# Nanobody design against a Campylobacter methyltransferase

The target is a class I SAM-dependent methyltransferase from Campylobacter, possibly just one domain of it.

Target sequence: MYIKNLKGFKYPDAELIRYFFKNNLDKTPQKVLELGSNNGNNLSLFASYGYETIGVELDATNIKNANFNFKNIYKFKNYSFINADMRDFARNTNGIKADILLIPNVINYITKHDFTELLSNLRQNQDMGGVAGYF

Starting nanobody (VHH), numbered sequentially along the chain: QVQLVESGGGLVQPGGSLRLSCAASGFTILFFDMNWYRQVPGQGLEWVTSIDRDGGTDYADSVKGRFTVSRDNPKSTVSLQMNSLKPEDTGVYYCMASLSPESSIRHWGQGTQVTVSS

The two are predicted to dock like this:
């Protein structure tokens, strides 16, 4: 794997890495959904330990970079990146369910009201085993 | 309610044509790769064709050149045009939406019967 060839962010968030190992997430790969997945830098940590990864991202360039990095550089196989607004996704998750939900640092992009509504919609539409987020 | 419903099956003579349709409700196919499978008598499920979310298509060798898959994302439908049908094409045709080729996130239809017989 050639880190210099990655498009966009090179590494997972350091806080996420600490949380990941502290909670033994490397031991039990499941399904992880990230709202605001960027170029997949955080999801790449999970994918490298055998998770099925699903990213929701609004920016089409981030989606393109994520697909390039996962397919061509990391060579992961079990992933998907969805080009959508996370608030719209929360209202209709399209039958997509996950065991772990990541919502990293989203408060910079939506209002507190919208964030509260997002969480309420996710609880109604998702069977979530746990939530791991960086607010 | 997430649902896929196939239609357009029926009885047709060899050399004939059928057009199958698959309609999604409760979700958008925009985010999914769409697939057709068939259950041929005496065999398991056989992959027939796929159309990915970007419109890229792939076909099983047995149907290539005779079958054409297409998708209409605004209408949330997928179509399978089947030309030059053979008795070997007889089976139950299933539509399946997958988030990726190996994803556990899959939505299946109930199937539609296609019978090619004199």
């Amino acid at each position: 794997m050639y880190i210099k060839n990655l498009k966009g962010f090179k590494y997972p968030d350091a806080e996420l890495i600490r949380y990941f190992f502290k909670n033994n997430l490397d031991k039990t790969p499941q399904k992880v959904l990230e709202l605001g997945s960027n170029n997949g830098n955080n999801l790449s940590l999970f994918a490298s330990y055998g998770y099925e990864t699903i990213g929701v991202e609004l920016d089409a360039t981030n989606i393109k970079n994520a697909n390039f990095n996962f397919k061509n550089i990391y060579k992961f196989k079990n992933y998907s990146f969805i080009n959508a607004d996370m608030r719209d996704f929360a209202r209709n998750t399209n039958g997509i369910k996950a065991d772990i939900l990541l919502i990293p640092n989203v408060i910079n992009y939506i209002t507190k009201h919208d964030f509260t509504e997002l969480l309420s919609n996710l609880r109604q539409n998702q069977d979530m085993g746990g939530v791991a987020g960086y607010f | 309610q997430v649902q896929l419903v196939e239609s357009g099956g029926g009885l047709v003579q060899p050399g004939g044509s059928l057009r199958l349709s698959c309609a999604a409700s409760g979700f958008t196919i925009l985010f999914f790769d769409m697939n057709w499978y068939r259950q041929v008598p005496g065999q398991g499920l056989e992959w027939v064709t796929s159309i990915d979310r970007d419109g890229g298509t792939d076909y099983a060798d047995s149907v290539k050149g005779r079958f054409t898959v297409s998708r209409d994302n605004p209408k949330s439908t997928v179509s399978l045009q089947m030309n030059s049908l053979k008795p070997e094409d007889t089976g139950v045709y299933y539509c399946m939406a997958s988030l990726s080729p190996e994803s556990s996130i899959r939505h299946w239809g109930q199937g539609t019967q296609v019978t090619v017989s004199s």

Every structure and binding outcome here comes from computation, not from experiment.

## 1. Candidate L99Y

In a couple of words, predicted binding with L99Y is far worse. The binder's L99, in CDR3, rests against target I54, S80 and I96 and makes a backbone hydrogen bond to S80. With tyrosine there, the nanobody cannot be placed reliably on the target. The long ring and its polar tip probably fit this largely aliphatic patch poorly, and the starting design remains the incumbent.

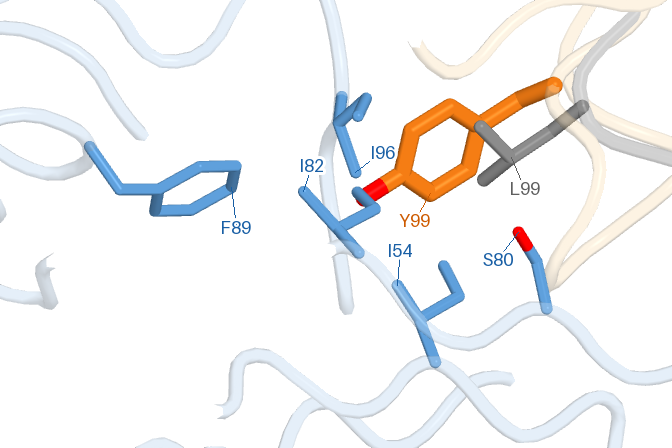
L99Y superimposed on the incumbent near target I54, S80 and I96, with the old side chain gray, the new one orange and target residues blue. These views use one predicted model apiece and draw its polar contacts as dashes; only those that persist from model to model count as bonds in the text.

## 2. Candidate S100A

Predicted affinity after S100A stands about level with the incumbent's. The binder's S100 only grazes target K77, N78 and Y79, and alanine keeps just a faint contact with Y79. The serine hydroxyl appears to contribute little, which would explain why removing it hardly matters. The change is not kept.

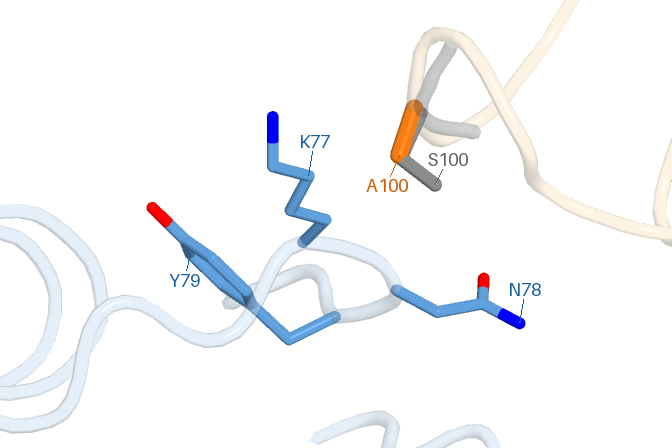
S100A beside target K77, N78 and Y79.

## 3. Candidate E102Y

After E102Y, the binder is predicted to gain affinity over the incumbent. Glutamate at this CDR3 position scarcely reaches the target's loop residues K77 and N78, and forms no salt bridge despite the nearby lysine. Tyrosine lies against both. Its ring offers a broad surface for a lysine's methylene chain and an asparagine's flat amide, a likely source of the gain. This candidate becomes the incumbent.

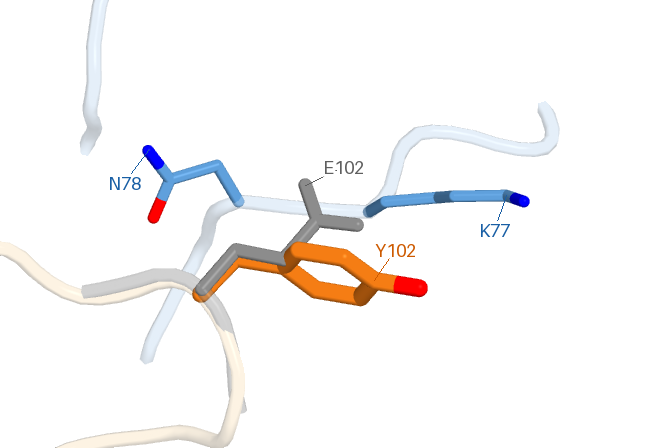
E102Y with target K77 and N78.

## 4. Candidate S104N

With S104N, predicted binding moves downward. In the incumbent, the hydroxyl of the binder's S104 hydrogen-bonds to target K31 and E52, while its backbone also bonds to E52. Asparagine retains only the backbone bond. It is polar too, but its longer side chain probably puts the bonding atoms in the wrong place for these strand residues. S104 stays.

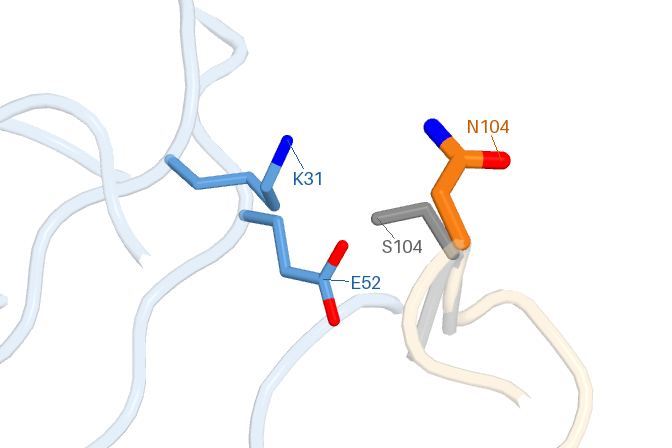
S104N with target K31 and E52.

## 5. Candidate S100W

For the S100W variant, we'd expect much weaker binding than the incumbent's. The binder's S100 now sits in light contact with target N78, Y79 and S80, and tryptophan leaves the complex without a dependable arrangement. A lightly touching residue does not necessarily have free space around it, and the indole may simply be too large. The change is dropped.

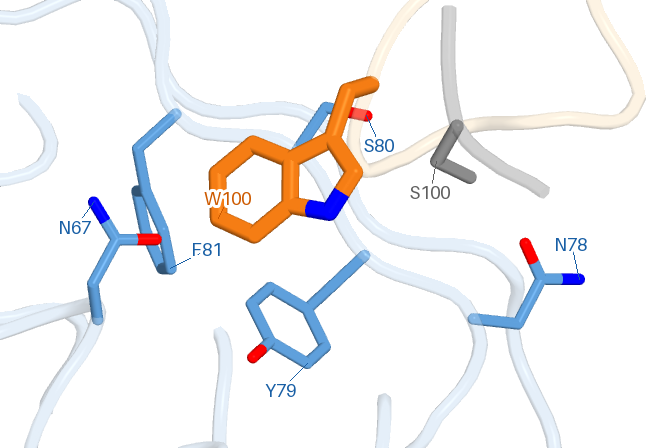
S100W superimposed on the incumbent near target N78, Y79, S80 and F81.

## 6. Candidate L99P

The short verdict on L99P is much worse predicted binding. Leucine supplies both side-chain contact with target I54, S80 and I96 and a backbone hydrogen bond to S80, whereas the proline variant has no convincing bound structure. Proline reaches less far, lacks a backbone NH and restricts the shape of the loop, and any of these could be responsible. The incumbent keeps L99.

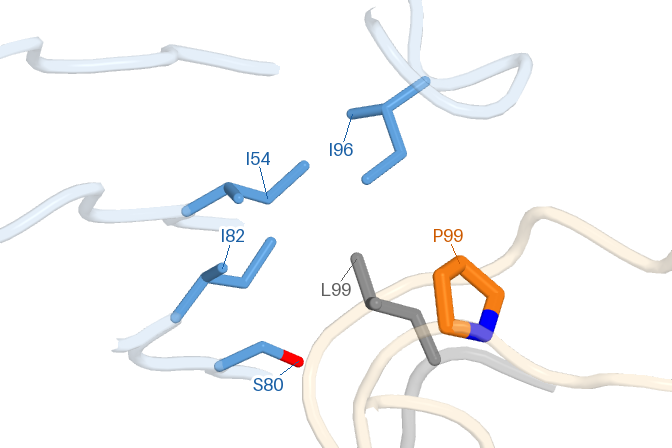
L99P superimposed on the incumbent near target I54, S80, I82 and I96.

## 7. Candidate S100N

Modelled affinity after S100N stands above the incumbent's. Where serine only brushes target N78, Y79 and S80, asparagine hydrogen-bonds to N78, to S80 and to the backbone of Y79. Its amide can both donate and accept, and seems to have the right reach for this polar stretch.

Elsewhere, the binder's Y102 gains a backbone hydrogen bond to target N78, while its G26 loses one to target N92. The trade appears worthwhile, and the new incumbent carries both E102Y and S100N.

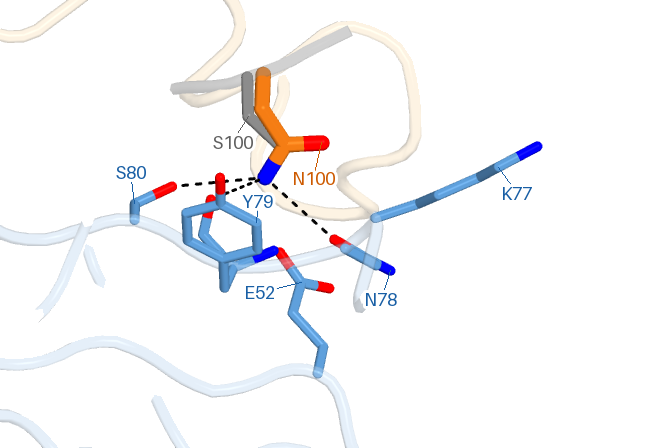
S100N with target K77, N78, Y79 and S80.

## 8. Candidate I105E

After I105E, the binder is expected to lose a great deal of affinity relative to the incumbent. Its I105, in CDR3, nestles against target K31 and I96; with glutamate, no trustworthy complex emerges. A carboxylate might look like a partner for K31, but the position more likely needs nonpolar contact with I96 and the lysine's hydrocarbon chain. I105 is retained.

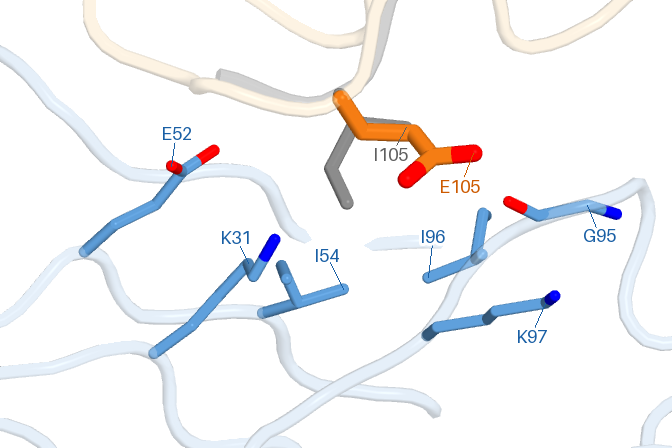
I105E superimposed on the incumbent near target K31, E52, I54 and I96.

## 9. Candidate S103Y

For S103Y, the direction of predicted binding is steeply downward. The binder's S103 hydrogen-bonds to target E52, and the tyrosine variant cannot be positioned with any certainty. Tyrosine also has a hydroxyl, but carries it much farther from the backbone, so it probably cannot reproduce the bond without crowding the site. The incumbent is unchanged.

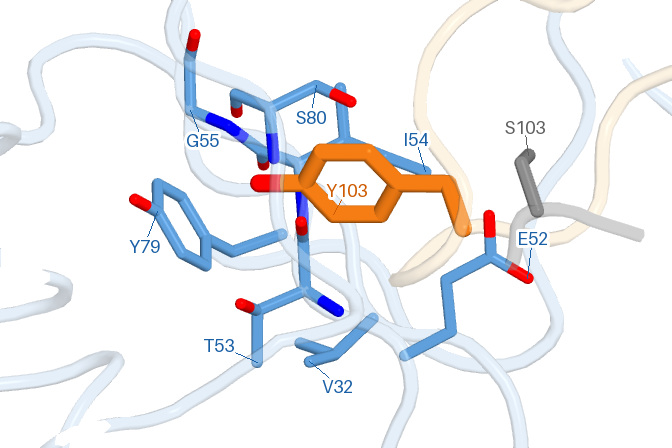
S103Y superimposed on the incumbent near target E52, T53, I54 and Y79.

## 10. Candidate L99E

We'd expect the L99E variant to bind far more weakly than the incumbent. Leucine still lies against target I54, S80 and I96, while glutamate yields no credible binding arrangement. Burying a charge beside isoleucines means stripping away its water with little in return, which is a plausible cause. The change is discarded.

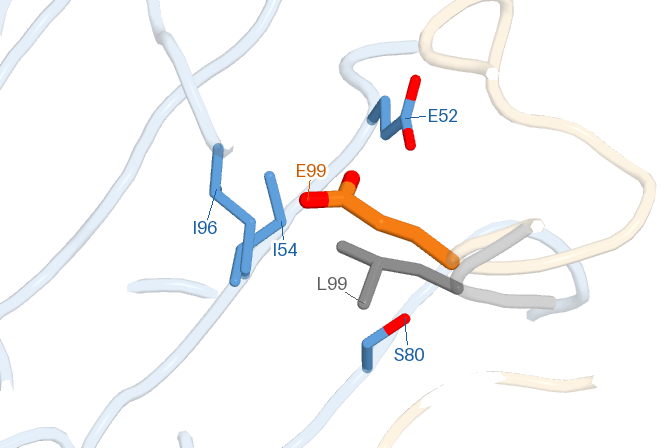
L99E superimposed on the incumbent near target E52, I54, S80 and I96.

## 11. Candidate L99G

Put briefly, L99G is predicted to be far worse for binding. Glycine removes the side chain that meets target I54, S80 and I96, and the bound structure becomes uncertain. Because glycine adds neither bulk nor charge, the result suggests that the patch needs to be filled, although extra loop flexibility could also contribute. L99 stays.

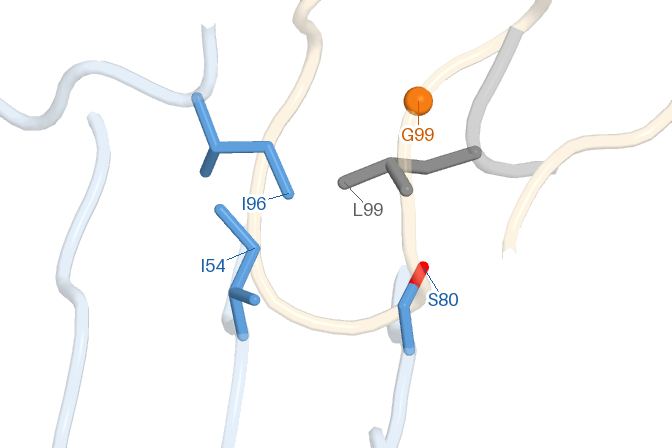
L99G superimposed on the incumbent near target I54, S80 and I96.

## 12. Candidate S103Q

Computed affinity after S103Q stands far below the incumbent's. Glutamine gives up the serine's hydrogen bond to target E52. It instead leans on E52, N78 and Y79 and bonds to S80 and the backbone of T53.

The binder's N100 loses its bonds to target N78 and S80, picking up one to the K77 backbone, and Y102 loses its backbone bond to N78. Binder F31 and I105 gain contact with target A84 and I54, respectively. The longer side chain seems to intrude on the partners of N100, at a cost the new contacts do not repay. The change is not carried forward.

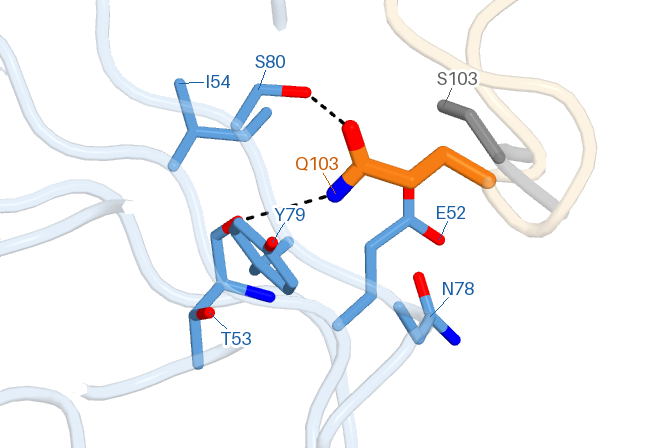
S103Q with target E52, T53, N78, Y79 and S80.

## 13. Candidate S104P

After S104P, the binder is predicted to suffer a large loss of affinity. Its S104 holds target E52 through both side chain and backbone, and the proline variant finds no reliable placement. Proline has neither a hydroxyl nor a backbone NH to offer a carboxylate. That may be why it fares worse than asparagine, which preserves the backbone bond. Serine is kept.

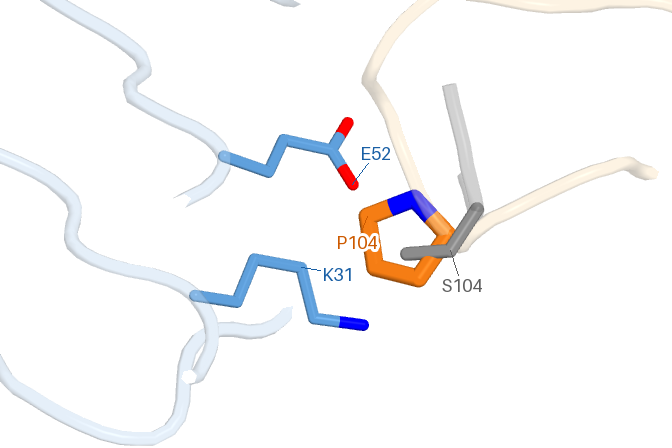
S104P superimposed on the incumbent near target K31 and E52.

## 14. Candidate N100Y

N100Y sends predicted binding sharply downward. The asparagine's hydrogen bonds to target N78, S80 and the Y79 backbone disappear. Tyrosine instead bonds to E52 and presses against E52, N78 and Y79.

The binder's Y102 also loses its contact with target K77 and N78, including the backbone bond. There are gains elsewhere: binder G26 and R53 bond to target N92 and S80, respectively, and binder I105 meets target I54. The ring apparently rearranges CDR3 enough to undo what both accepted changes provide, so N100 stays.

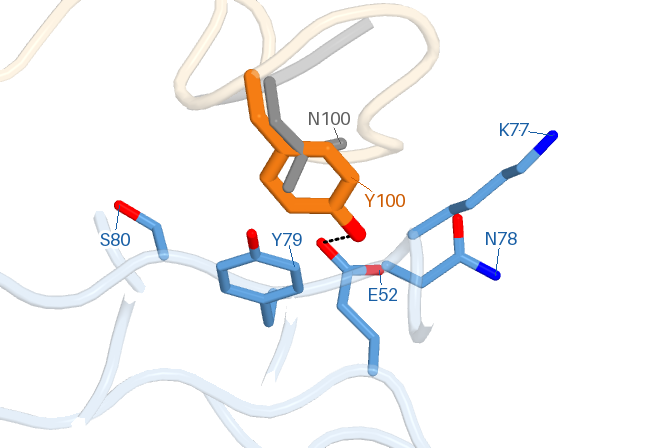
N100Y with target E52, K77, N78, Y79 and S80.

## 15. Candidate F31Y

For the F31Y variant, we'd expect binding roughly on par with the incumbent's. The binder's F31, in CDR1, sits against target I82 and N94, and tyrosine does the same. The shared ring seems to do the work, with the added hydroxyl finding no bonding partner on the target. The incumbent keeps phenylalanine.

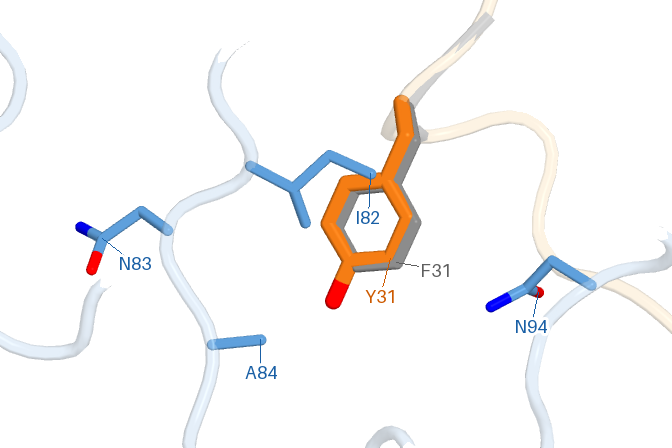
F31Y with target I82, N83, A84 and N94.

## 16. Candidate N100L

Summed up, the prediction for N100L is much worse binding. Leucine cannot make the asparagine's hydrogen bonds to target N78, S80 and the Y79 backbone, and no well-defined complex results. The two residues are similar in size, which points to polarity. Since alanine is tolerated in place of the original serine, the likely problem is nonpolar bulk covering polar groups without satisfying them. The change is rejected.

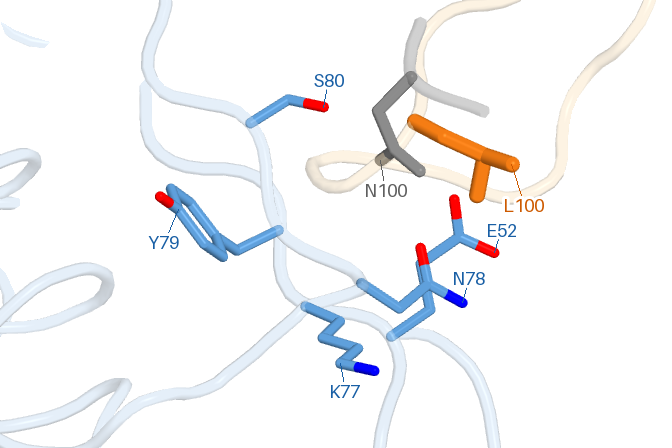
N100L superimposed on the incumbent near target N78, Y79 and S80.

## 17. Candidate L99I

Predicted affinity after L99I stands below the incumbent's. Isoleucine contacts the same target residues as leucine, I54, S80 and I96, and makes a backbone hydrogen bond to S80 that the current incumbent lacks. Binder G26 also regains its bond to target N92, and binder I105 reaches target I54.

These contacts do not explain the decline. Branching closer to the backbone may give a subtly poorer fit, though the loss is milder than with the other replacements here. L99 is retained.

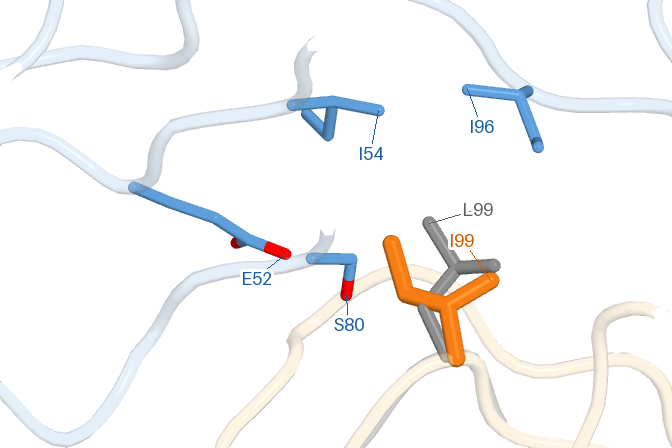
L99I with target E52, I54, S80 and I96.

## 18. Candidate N100P

After N100P, the binder is expected to show a steep loss of affinity relative to the incumbent. Proline removes the amide that bonds to target N78, S80 and the Y79 backbone, and the nanobody's position on the target is left unresolved. Its ring may also distort CDR3 right beside the binder's L99. The incumbent stands.

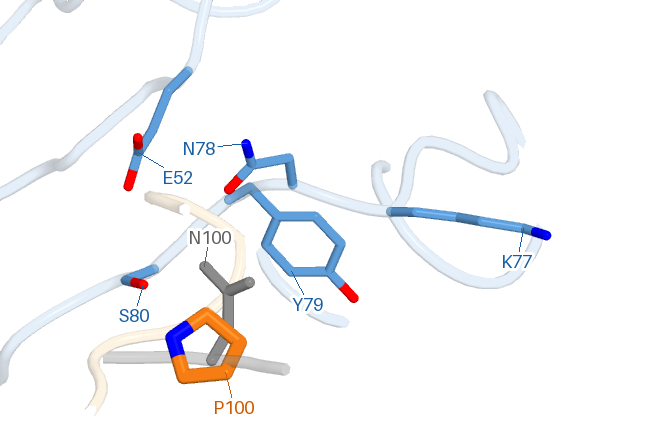
N100P superimposed on the incumbent near target N78, Y79 and S80.

## Final design

The best design overall is candidate 7, which combines E102Y and S100N. It is predicted to bind far better than the starting nanobody, and its interface is modelled with confidence.

Final sequence: QVQLVESGGGLVQPGGSLRLSCAASGFTILFFDMNWYRQVPGQGLEWVTSIDRDGGTDYADSVKGRFTVSRDNPKSTVSLQMNSLKPEDTGVYYCMASLNPYSSIRHWGQGTQVTVSS

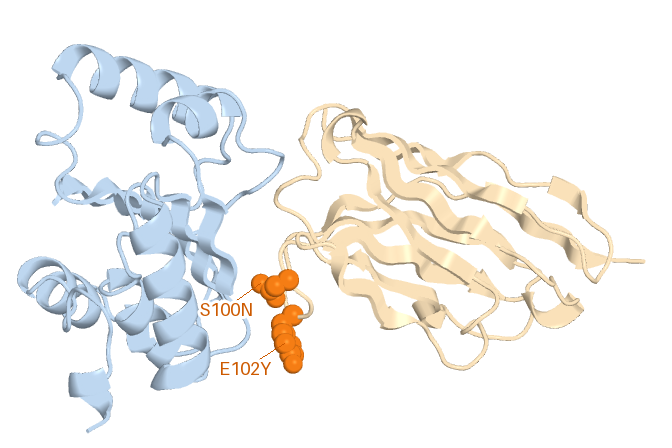
The whole final complex, with the target pale blue, the binder pale orange and the changed side chains at binder positions 100 and 102 as orange spheres.

## What this target wants from a binder

The predictions favor a CDR3 with nonpolar residues on the patch around target I54 and I96. Leucine is the best residue tried at binder position 99, with even isoleucine falling short. Binder I105 covers target K31 and I96, and glutamate is a poor substitute.

Along target K77 to S80, they favor asparagine at binder position 100 for hydrogen bonding and tyrosine at 102 for surface contact. At target E52, they favor the short hydroxyl side chains of binder S103 and S104, together with the backbone bond from 104.

Binder F27, T28, F31, F32 and H107 complete the modelled interface around target I82 and N94 to I96. Of these, only position 31 is varied, and phenylalanine and tyrosine serve about equally.

The predictions argue against acidic residues at binder positions 99 and 105, glycine or tyrosine at 99, large or bulky nonpolar side chains at 100, longer replacements for the serines at 103 and 104, and proline at 99, 100 or 104. New contacts can come at the expense of a neighbor's, so each change is best judged across the whole loop.